# Substitutions in a minibinder against alanine racemase

The target was alanine racemase from an unclassified Deinococcus, possibly a single domain of it.

Target sequence: APAHLRAHVPLTPVMTVQASVTHLHTVPAGETVSYGGLWRATRDTPVATVGIGYADGYPRNATGRAEVLVAGQRRPVLGRICMDQLMIDVTGLNVQPGDPVTLWTQRELTVTDVAAWGGTVEYEVLTGVGDRVERQMGETP

Starting binder: PIITFRASLRMRELLRKKLKEVGIEMKIEKEEENVGFYRASSKDNAFETSEKILKVLEEVEKELSQ

This is the structural model for those sequences.
Amino acid sequence: APAHLRAHVPLTPVMTVQASVTHLHTVPAGETVSYGGLWRATRDTPVATVGIGYADGYPRNATGRAEVLVAGQRRPVLGRICMDQLMIDVTGLNVQPGDPVTLWTQRELTVTDVAAWGGTVEYEVLTGVGDRVERQMGETP
Amino acid sequence: PIITFRASLRMRELLRKKLKEVGIEMKIEKEEENVGFYRASSKDNAFETSEKILKVLEEVEKELSQ
């Protein structure tokens, strides 16, 4: 930065995308959470519904691989991604409606991670991902 | 979904300009001594909006670090 701006130490910008928990329920062992039966509970499982879905650009085919951040932990997305909601396993967490759920950030659960989980790499969702990967090697932290 | 970002206050006007060029409104959530916290809104879905924001943040960071 120019010398007259040195006293202003710039911060690396950080982006965060969050949605809210809208509902909580326990899925009994043997039952599913969404259309198609893509996930079935092996034990009584506390499940949170989160207000983001494929209408927001979240990949529909991320089932089985996708995770979110909630209460400081990574948690799996369960079942099929719906138009305006998805469901997550909140076993062992103290989660309430209104609580924030982080879907992606600049450094964790990145846009690249989300796209890869949906199986729609660079052809449908992302270009330019390589720049962020290269930056891990020594530019900005 | 809510899209927010944090950046140095010195980036504010350049960020607002570049984001507007790609259809993203930037609203101030709060400002502290040297840091601003902003919310983005756009006609695009959250994922597409995120991609555009990441590109703009990278561009601004490069311009101001030179």
């Amino acid at each position: 930065a120019p010398a007259h701006l040195r006293a202003h130490v710039p911060l690396t910008p950080v982006m965060t995308v969050q949605a809210s928990v809208t509902h909580l329920h326990t899925v009994p062992a043997g039952e599913t959470v969404s259309y198609g039966g893509l996930w079935r509970a092996t034990r009584d499982t506390p499940v949170a519904t989160v207000g983001i879905g494929y209408a927001d650009g979240y990949p529909r085919n991320a089932t089985g691989r996708a995770e979110v951040l909630v209460a400081g932990q990574r948690r799996p997305v369960l079942g099929r991604i719906c138009m305006d909601q998805l469901m997550i396993d909140v076993t062992g967490l103290n989660v309430q409606p209104g609580d924030p759920v982080t879907l992606w950030t600049q450094r964790e659960l990145t846009v690249t991670d989300v796209a890869a989980w949906g199986g729609t790499v660079e052809y449908e969702v992302l270009t330019g991902v390589g720049d962020r990967v290269e930056r891990q090697m020594g530019e900005t932290p | 979904p809510i899209i927010t970002f944090r950046a140095s206050l010195r980036m504010r006007e350049l960020l607002r300009k570049k984001l507007k060029e790609v259809g993203i409104e930037m609203k101030i959530e709060k400002e502290e001594e040297n840091v601003g916290f902003y919310r983005a809104s756009s006609k695009d879905n959250a994922f597409e909006t995120s991609e555009k924001i990441l590109k703009v943040l990278e561009e601004v960071e490069k311009e101001l670090s030179q």

All structures and binding outcomes here were computed, and none were measured.

## Isoleucine 2 to arginine, isoleucine 53 to threonine

This mutant was predicted to bind more strongly than the starting binder, and it became the baseline. In the binder's first strand, Arg2 kept the backbone hydrogen bond to target Gln18. In its second helix, Thr53 still lay against target Met15. Farther along that helix, Glu61 gained a hydrogen bond and packing with target Thr12, which may have helped, although neither substitution could be credited alone.

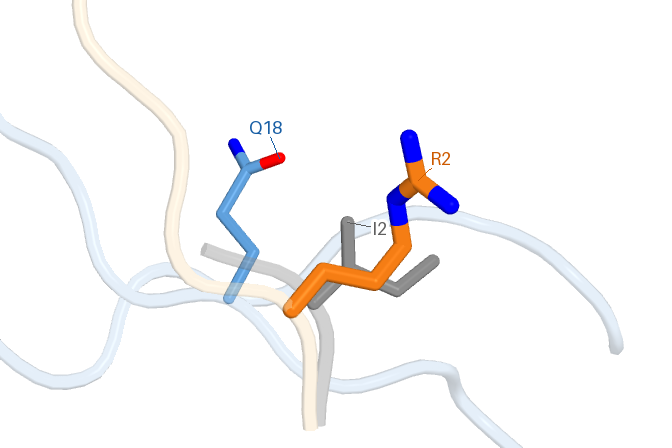
Isoleucine 2 to arginine beside target Gln18, with the old side chain gray, the new one orange and target residues blue. Here and below, any dashes link polar atoms that lie close in one sampled model; some don't hold up in repeat predictions, and the text doesn't count them.

## Valine 35 to lysine, alanine 46 to methionine

The predicted outcome of these substitutions was a steep decline in binding, so the baseline stood. Val35, in the third strand, had grazed target Val9, whereas lysine made no lasting contact. Met46, in the second helix, added packing against target Asp56, but the binder's neighboring Phe47 lost its backbone hydrogen bond to that residue.

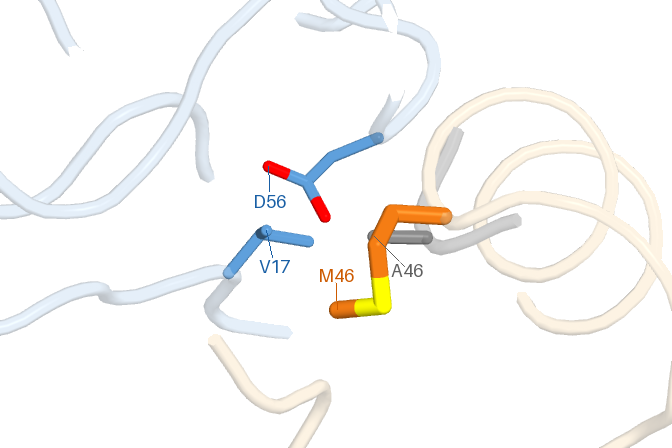
Alanine 46 to methionine, with target Val17 and Asp56.

## Glutamate 13 to aspartate, alanine 46 to isoleucine

Following these substitutions, the binder was expected to bind about as strongly as before, and neither was retained. Position 13, in the first helix, stayed clear of the target. Ile46 added packing against target Val17, Asp56 and Trp104. The binder's Phe47 again lost its backbone bond, so that loss alone probably did not explain the previous decline.

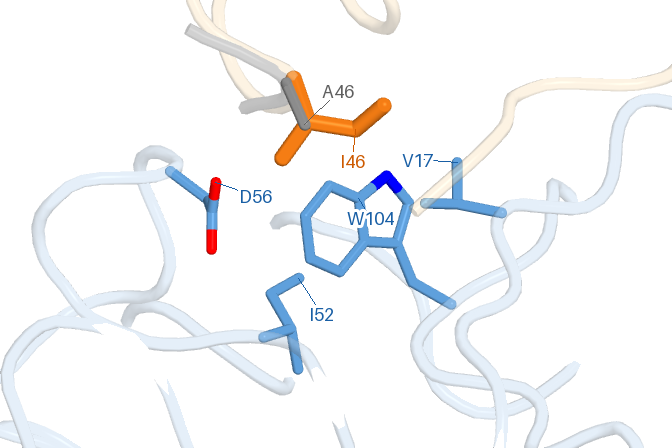
Alanine 46 to isoleucine among target Val17, Ile52, Asp56 and Trp104.

## Phenylalanine 5 to valine, alanine 46 to isoleucine, phenylalanine 47 to leucine, glutamate 51 to leucine

This mutant showed stronger predicted binding and became the new baseline. Ile46 packed against target Val17, Gly57 and Trp104. Leu47 lacked phenylalanine's backbone bond to target Asp56, but stayed on target Trp104 and reached Pro59. Leu51 replaced a charged side chain against target Val111, a plausibly better match for that nonpolar residue. In the first strand, Val5 gave up target Met15 and only brushed Val14. Since Ile46 had brought no gain earlier, the improvement probably needed at least one of its new companions.

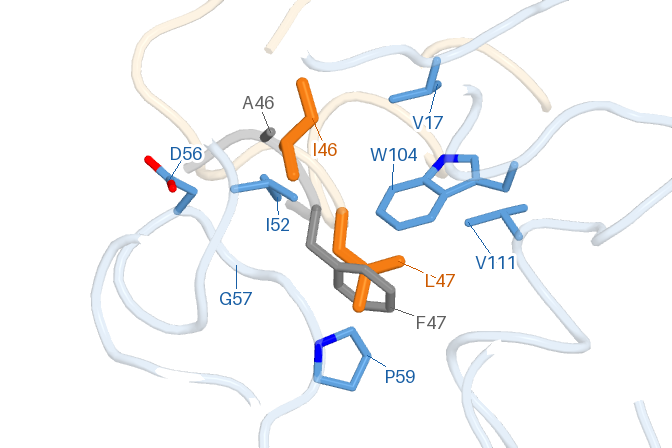
Phenylalanine 47 to leucine and alanine 46 to isoleucine, with target Val17, Asp56, Gly57, Pro59, Trp104 and Val111.

## Proline 1 to tryptophan, valine 5 to tryptophan, alanine 7 to isoleucine, glutamate 33 to tryptophan

These substitutions caused a large drop in predicted binding and were discarded. At the binder's terminus, Trp1 kept target Ile52 and added Asp56. Trp5 reached target Met15, Ile7 stayed on target Pro13, and Trp33, in a loop, made no steady contact. However, the binder shifted, and its Ser50 left target Met15 while its Glu61 lost the hydrogen bond to target Thr12. The added bulk may have displaced it.

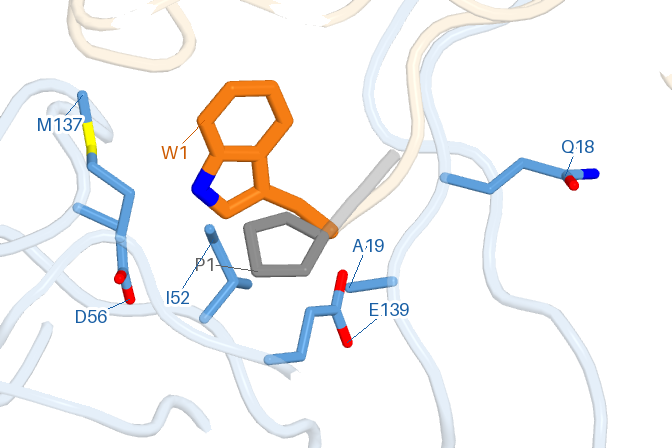
Proline 1 to tryptophan near target Ile52 and Asp56, with the old binder laid onto the new pose.

## Isoleucine 46 to phenylalanine, leucine 57 to valine

With these substitutions, the binder was predicted to bind much more weakly, and the baseline was kept. Phe46 traded packing on target Gly57 for Ile52 and Asp56. In the same helix, the shorter Val57 held target Pro13 but no longer reached Met15. The binder's Ser50 also left that methionine, and new contacts to it from binder Val5 and Leu54 apparently did not compensate.

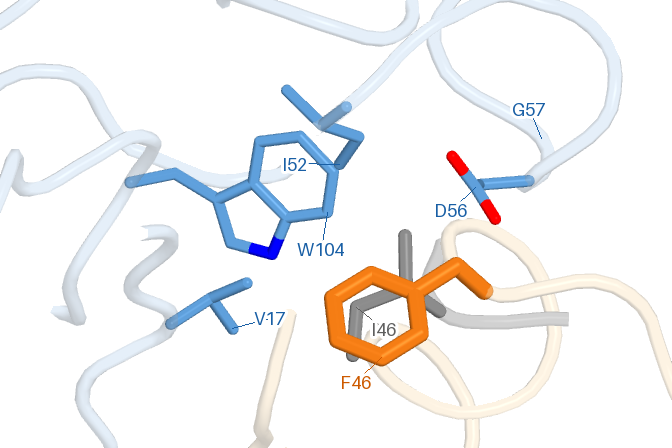
Isoleucine 46 to phenylalanine among target Val17, Ile52, Asp56, Gly57 and Trp104.

## Arginine 2 to isoleucine, valine 5 to phenylalanine

This mutant, which restored two starting residues, was expected to bind more weakly than the baseline and was set aside. In the baseline, Arg2 had come to hydrogen-bond target Gln18 through its side chain as well as its backbone. Isoleucine could offer only the backbone bond. Phe5 regained target Met15, apparently without offsetting that loss.

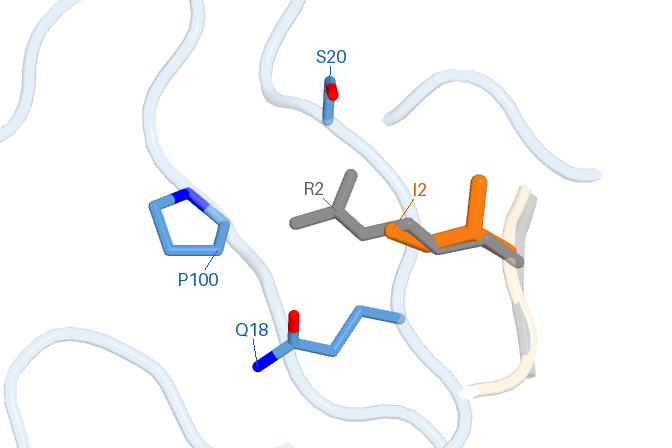
Arginine 2 to isoleucine, with target Gln18, Ser20 and Pro100.

## Arginine 2 to isoleucine, threonine 4 to glycine, methionine 11 to glutamate, threonine 53 to valine

The computed result was a sharp decline in binding, leaving the baseline in place. Ile2 again lacked the side-chain bond to target Gln18. Gly4 kept its backbone bond to target Thr16, although glycine generally makes strands less stable. In the first helix, Glu11 gave up methionine's packing on target Pro13 and barely reached Leu11. Val53 stayed on target Met15, but the binder's Ile3, Leu57 and Glu61 all lost interactions, suggesting widespread loosening.

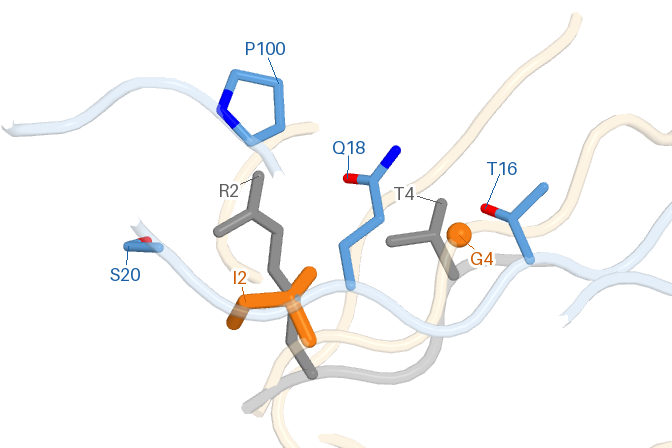
Arginine 2 to isoleucine and threonine 4 to glycine, with target Thr16, Gln18, Ser20 and Pro100.

## Proline 1 to methionine, arginine 2 to glutamine

Following these substitutions, predicted binding was weaker, and the baseline remained. Met1 extended the terminal packing from target Ile52 to Ala19 and Asp56. Gln2, although polar, kept only the backbone bond to target Gln18, perhaps because it lacked arginine's reach.

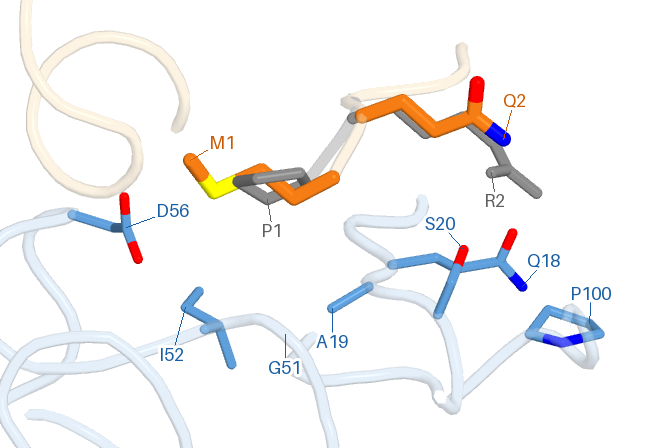
Proline 1 to methionine and arginine 2 to glutamine, with target Gln18, Ala19, Ile52 and Asp56.

## Isoleucine 3 to aspartate, arginine 6 to methionine

This mutant was predicted to bind far more weakly and was dropped. It could not be placed reliably on the target, so its contacts were unknown. Ile3 had rested on target Met15 and Val17, nonpolar partners that would suit a charged aspartate poorly. Arg6 had bonded target Val14 through its backbone, which methionine could in principle also do.

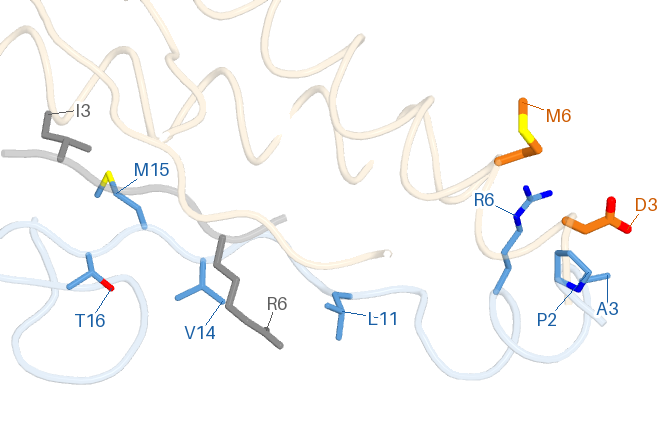
Arginine 6 to methionine and isoleucine 3 to aspartate, laid onto the baseline pose near target Val14, Met15 and Thr16.

## Threonine 4 to tyrosine, arginine 10 to methionine, asparagine 45 to histidine, leucine 57 to histidine

These substitutions lowered predicted binding greatly and were not carried forward. Tyr4 preserved the backbone bond to target Thr16, Met10 lost a faint contact with target Pro10, and His45, in a loop, added target Asp56. The more polar His57 lost target Met15, as valine had. The binder also shifted, with its Met11 leaving target Pro13 and its Leu54 leaving target Gln106.

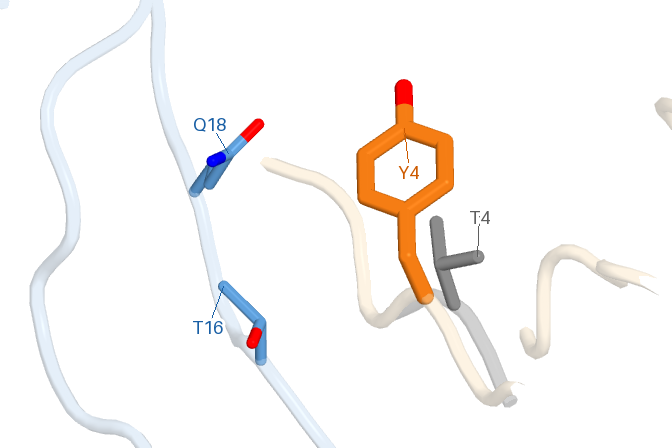
Threonine 4 to tyrosine beside target Thr16 and Gln18.

## Isoleucine 3 to leucine, alanine 7 to leucine, methionine 11 to leucine, asparagine 34 to tyrosine

After these substitutions, the binder was expected to bind far more weakly, so the baseline held. No dependable pose emerged. Ile3 had covered target Met15 and Val17, Ala7 and Met11 had met target Pro13, and Asn34 had made no steady contact. The leucines preserved nonpolar character, so shape may have mattered, but the cause remained unresolved.

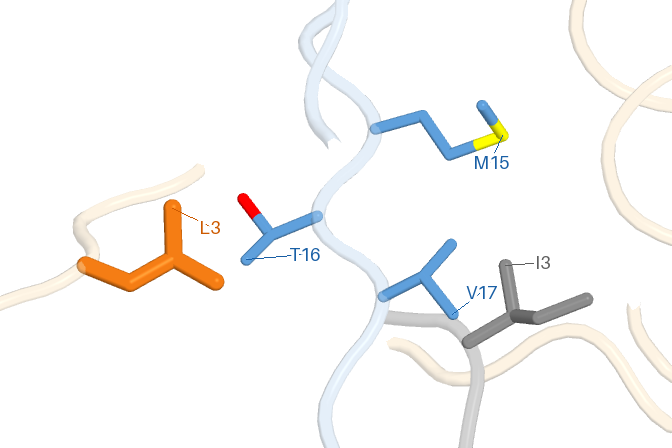
Isoleucine 3 to leucine, laid onto the baseline pose beside target Met15, Thr16 and Val17.

## Proline 1 to valine, threonine 53 to tryptophan

This mutant showed much weaker predicted binding and was rejected. Its position on the target was uncertain. Pro1 had touched target Ile52, and Thr53 target Met15. Isoleucine, threonine and valine at position 53 had all fitted against that methionine, so tryptophan may have been too large.

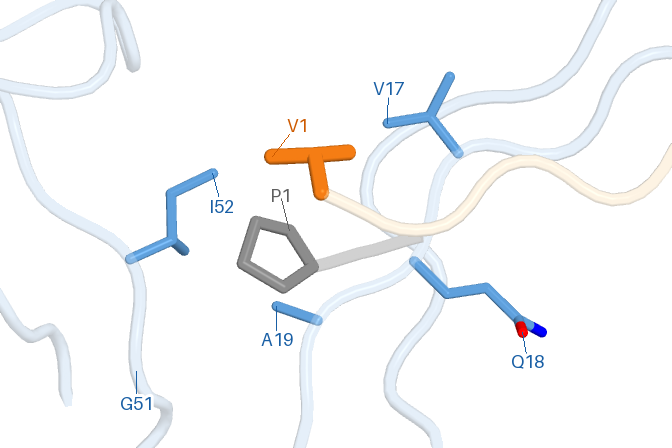
Proline 1 to valine near target Val17, Gln18, Ala19, Gly51 and Ile52.

## Isoleucine 46 to lysine, leucine 47 to tryptophan

The predicted effect was a severe decline in binding, and the baseline was unchanged. No trustworthy complex was obtained. Both original side chains had packed against target Trp104, and Ile46 also against Val17. Lysine may have brought an unwelcome charge to this nonpolar patch, although tryptophan's bulk could not be excluded here.

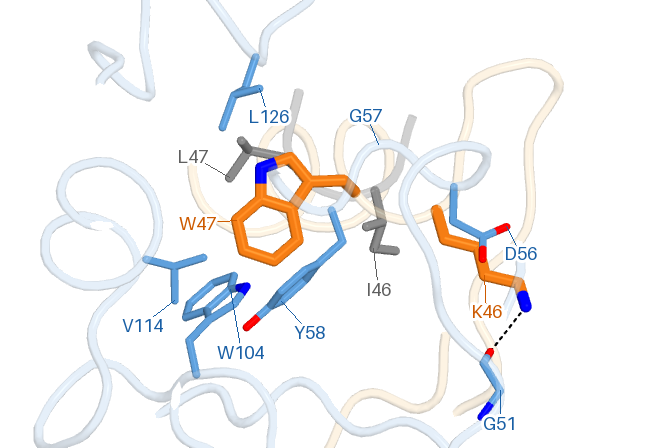
Leucine 47 to tryptophan and isoleucine 46 to lysine, with target Asp56, Gly57, Tyr58, Trp104 and Val114.

## Valine 5 to tryptophan, valine 35 to tyrosine

Following these substitutions, modelled binding was far weaker, and both were discarded. Trp5 reached target Met15, while Tyr35 lost valine's packing on target Leu11 and only skimmed Val9 and Pro10. The binder moved, taking its Ala7 off target Pro13. Both mutants carrying Trp5 had shifted, which suggested crowding at that position.

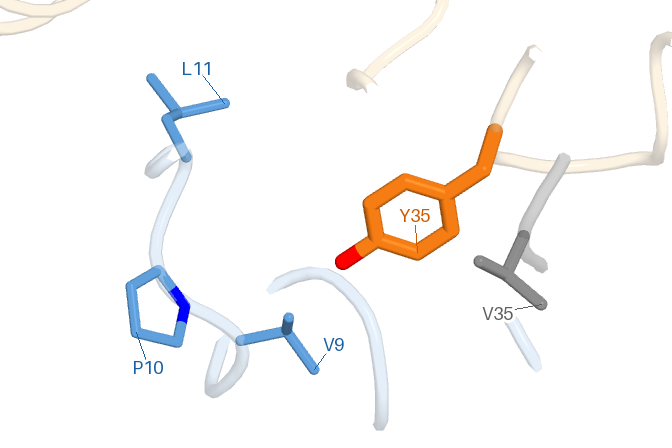
Valine 35 to tyrosine near target Val9, Pro10 and Leu11.

## Valine 35 to methionine, leucine 47 to tryptophan

This mutant was predicted to bind on par with the baseline and did not replace it. Trp47 made a backbone bond to target Asp56 and spread across Gly57, Trp104, Val111, Val114 and Ala115. Possibly offsetting this, Met35 lost target Leu11, and the binder's Ile46 lost target Val17 and Gly57. Tryptophan could therefore fit, pointing to Lys46 as the likelier problem in the earlier pairing.

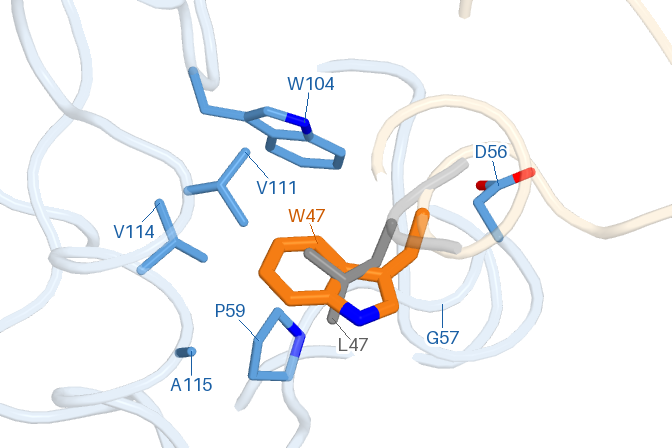
Leucine 47 to tryptophan among target Asp56, Gly57, Pro59, Trp104, Val111, Val114 and Ala115.

## Arginine 2 to histidine, isoleucine 3 to phenylalanine

The computed outcome was a decline in binding, and the baseline stayed. Phe3 kept isoleucine's contacts with target Met15 and Val17. His2 lost the side-chain bond to target Gln18, as every replacement for arginine had.

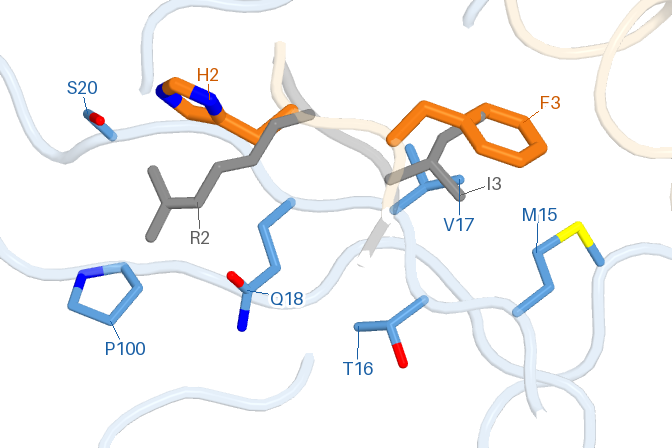
Arginine 2 to histidine and isoleucine 3 to phenylalanine, with target Met15, Thr16, Val17 and Gln18.

## The resulting design

The best design came from the fourth mutant and carried Arg2, Val5, Ile46, Leu47, Leu51 and Thr53. Its interface was modelled with confidence, and its predicted binding was far stronger than at the start.

Final binder: PRITVRASLRMRELLRKKLKEVGIEMKIEKEEENVGFYRASSKDNILETSLKTLKVLEEVEKELSQ

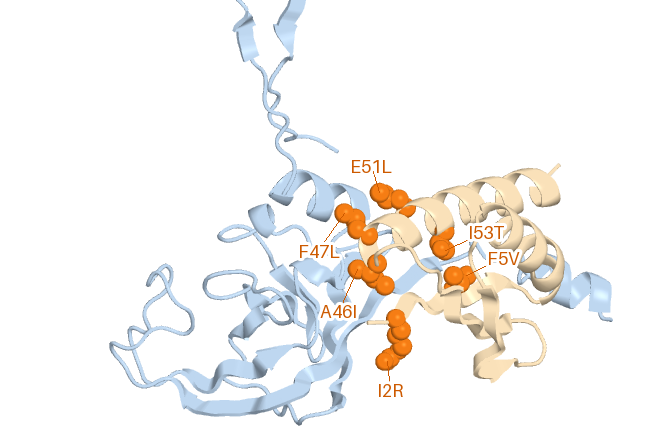
The final complex, with the target pale blue, the binder pale orange and side chains differing from the start as orange spheres.

## What the predictions favored

The predictions favored a binder strand paired with the target's, with positions 2, 4 and 6 making backbone bonds to target Gln18, Thr16 and Val14. Arginine suited position 2, where it could add a side-chain bond, and isoleucine suited position 3, over target Met15 and Val17.

Along the second helix, they favored aliphatic side chains at 46, 47 and 51 around target Trp104 and Val111, though position 47 also tolerated aromatic rings. Ser50 hydrogen-bonded target Trp104, while compact Thr53 and nonpolar Leu57 covered target Met15. The binder's Ala7, Met11 and Glu61 surrounded target Pro13, with Glu61 also bonding target Thr12.

Because substitutions always came in groups, the warnings were inferences: avoid charge at binder positions 3, 11 and 46, tryptophan at 5 and 53, and shorter or polar residues at 57. Extra contacts from larger side chains did not by themselves improve predicted binding.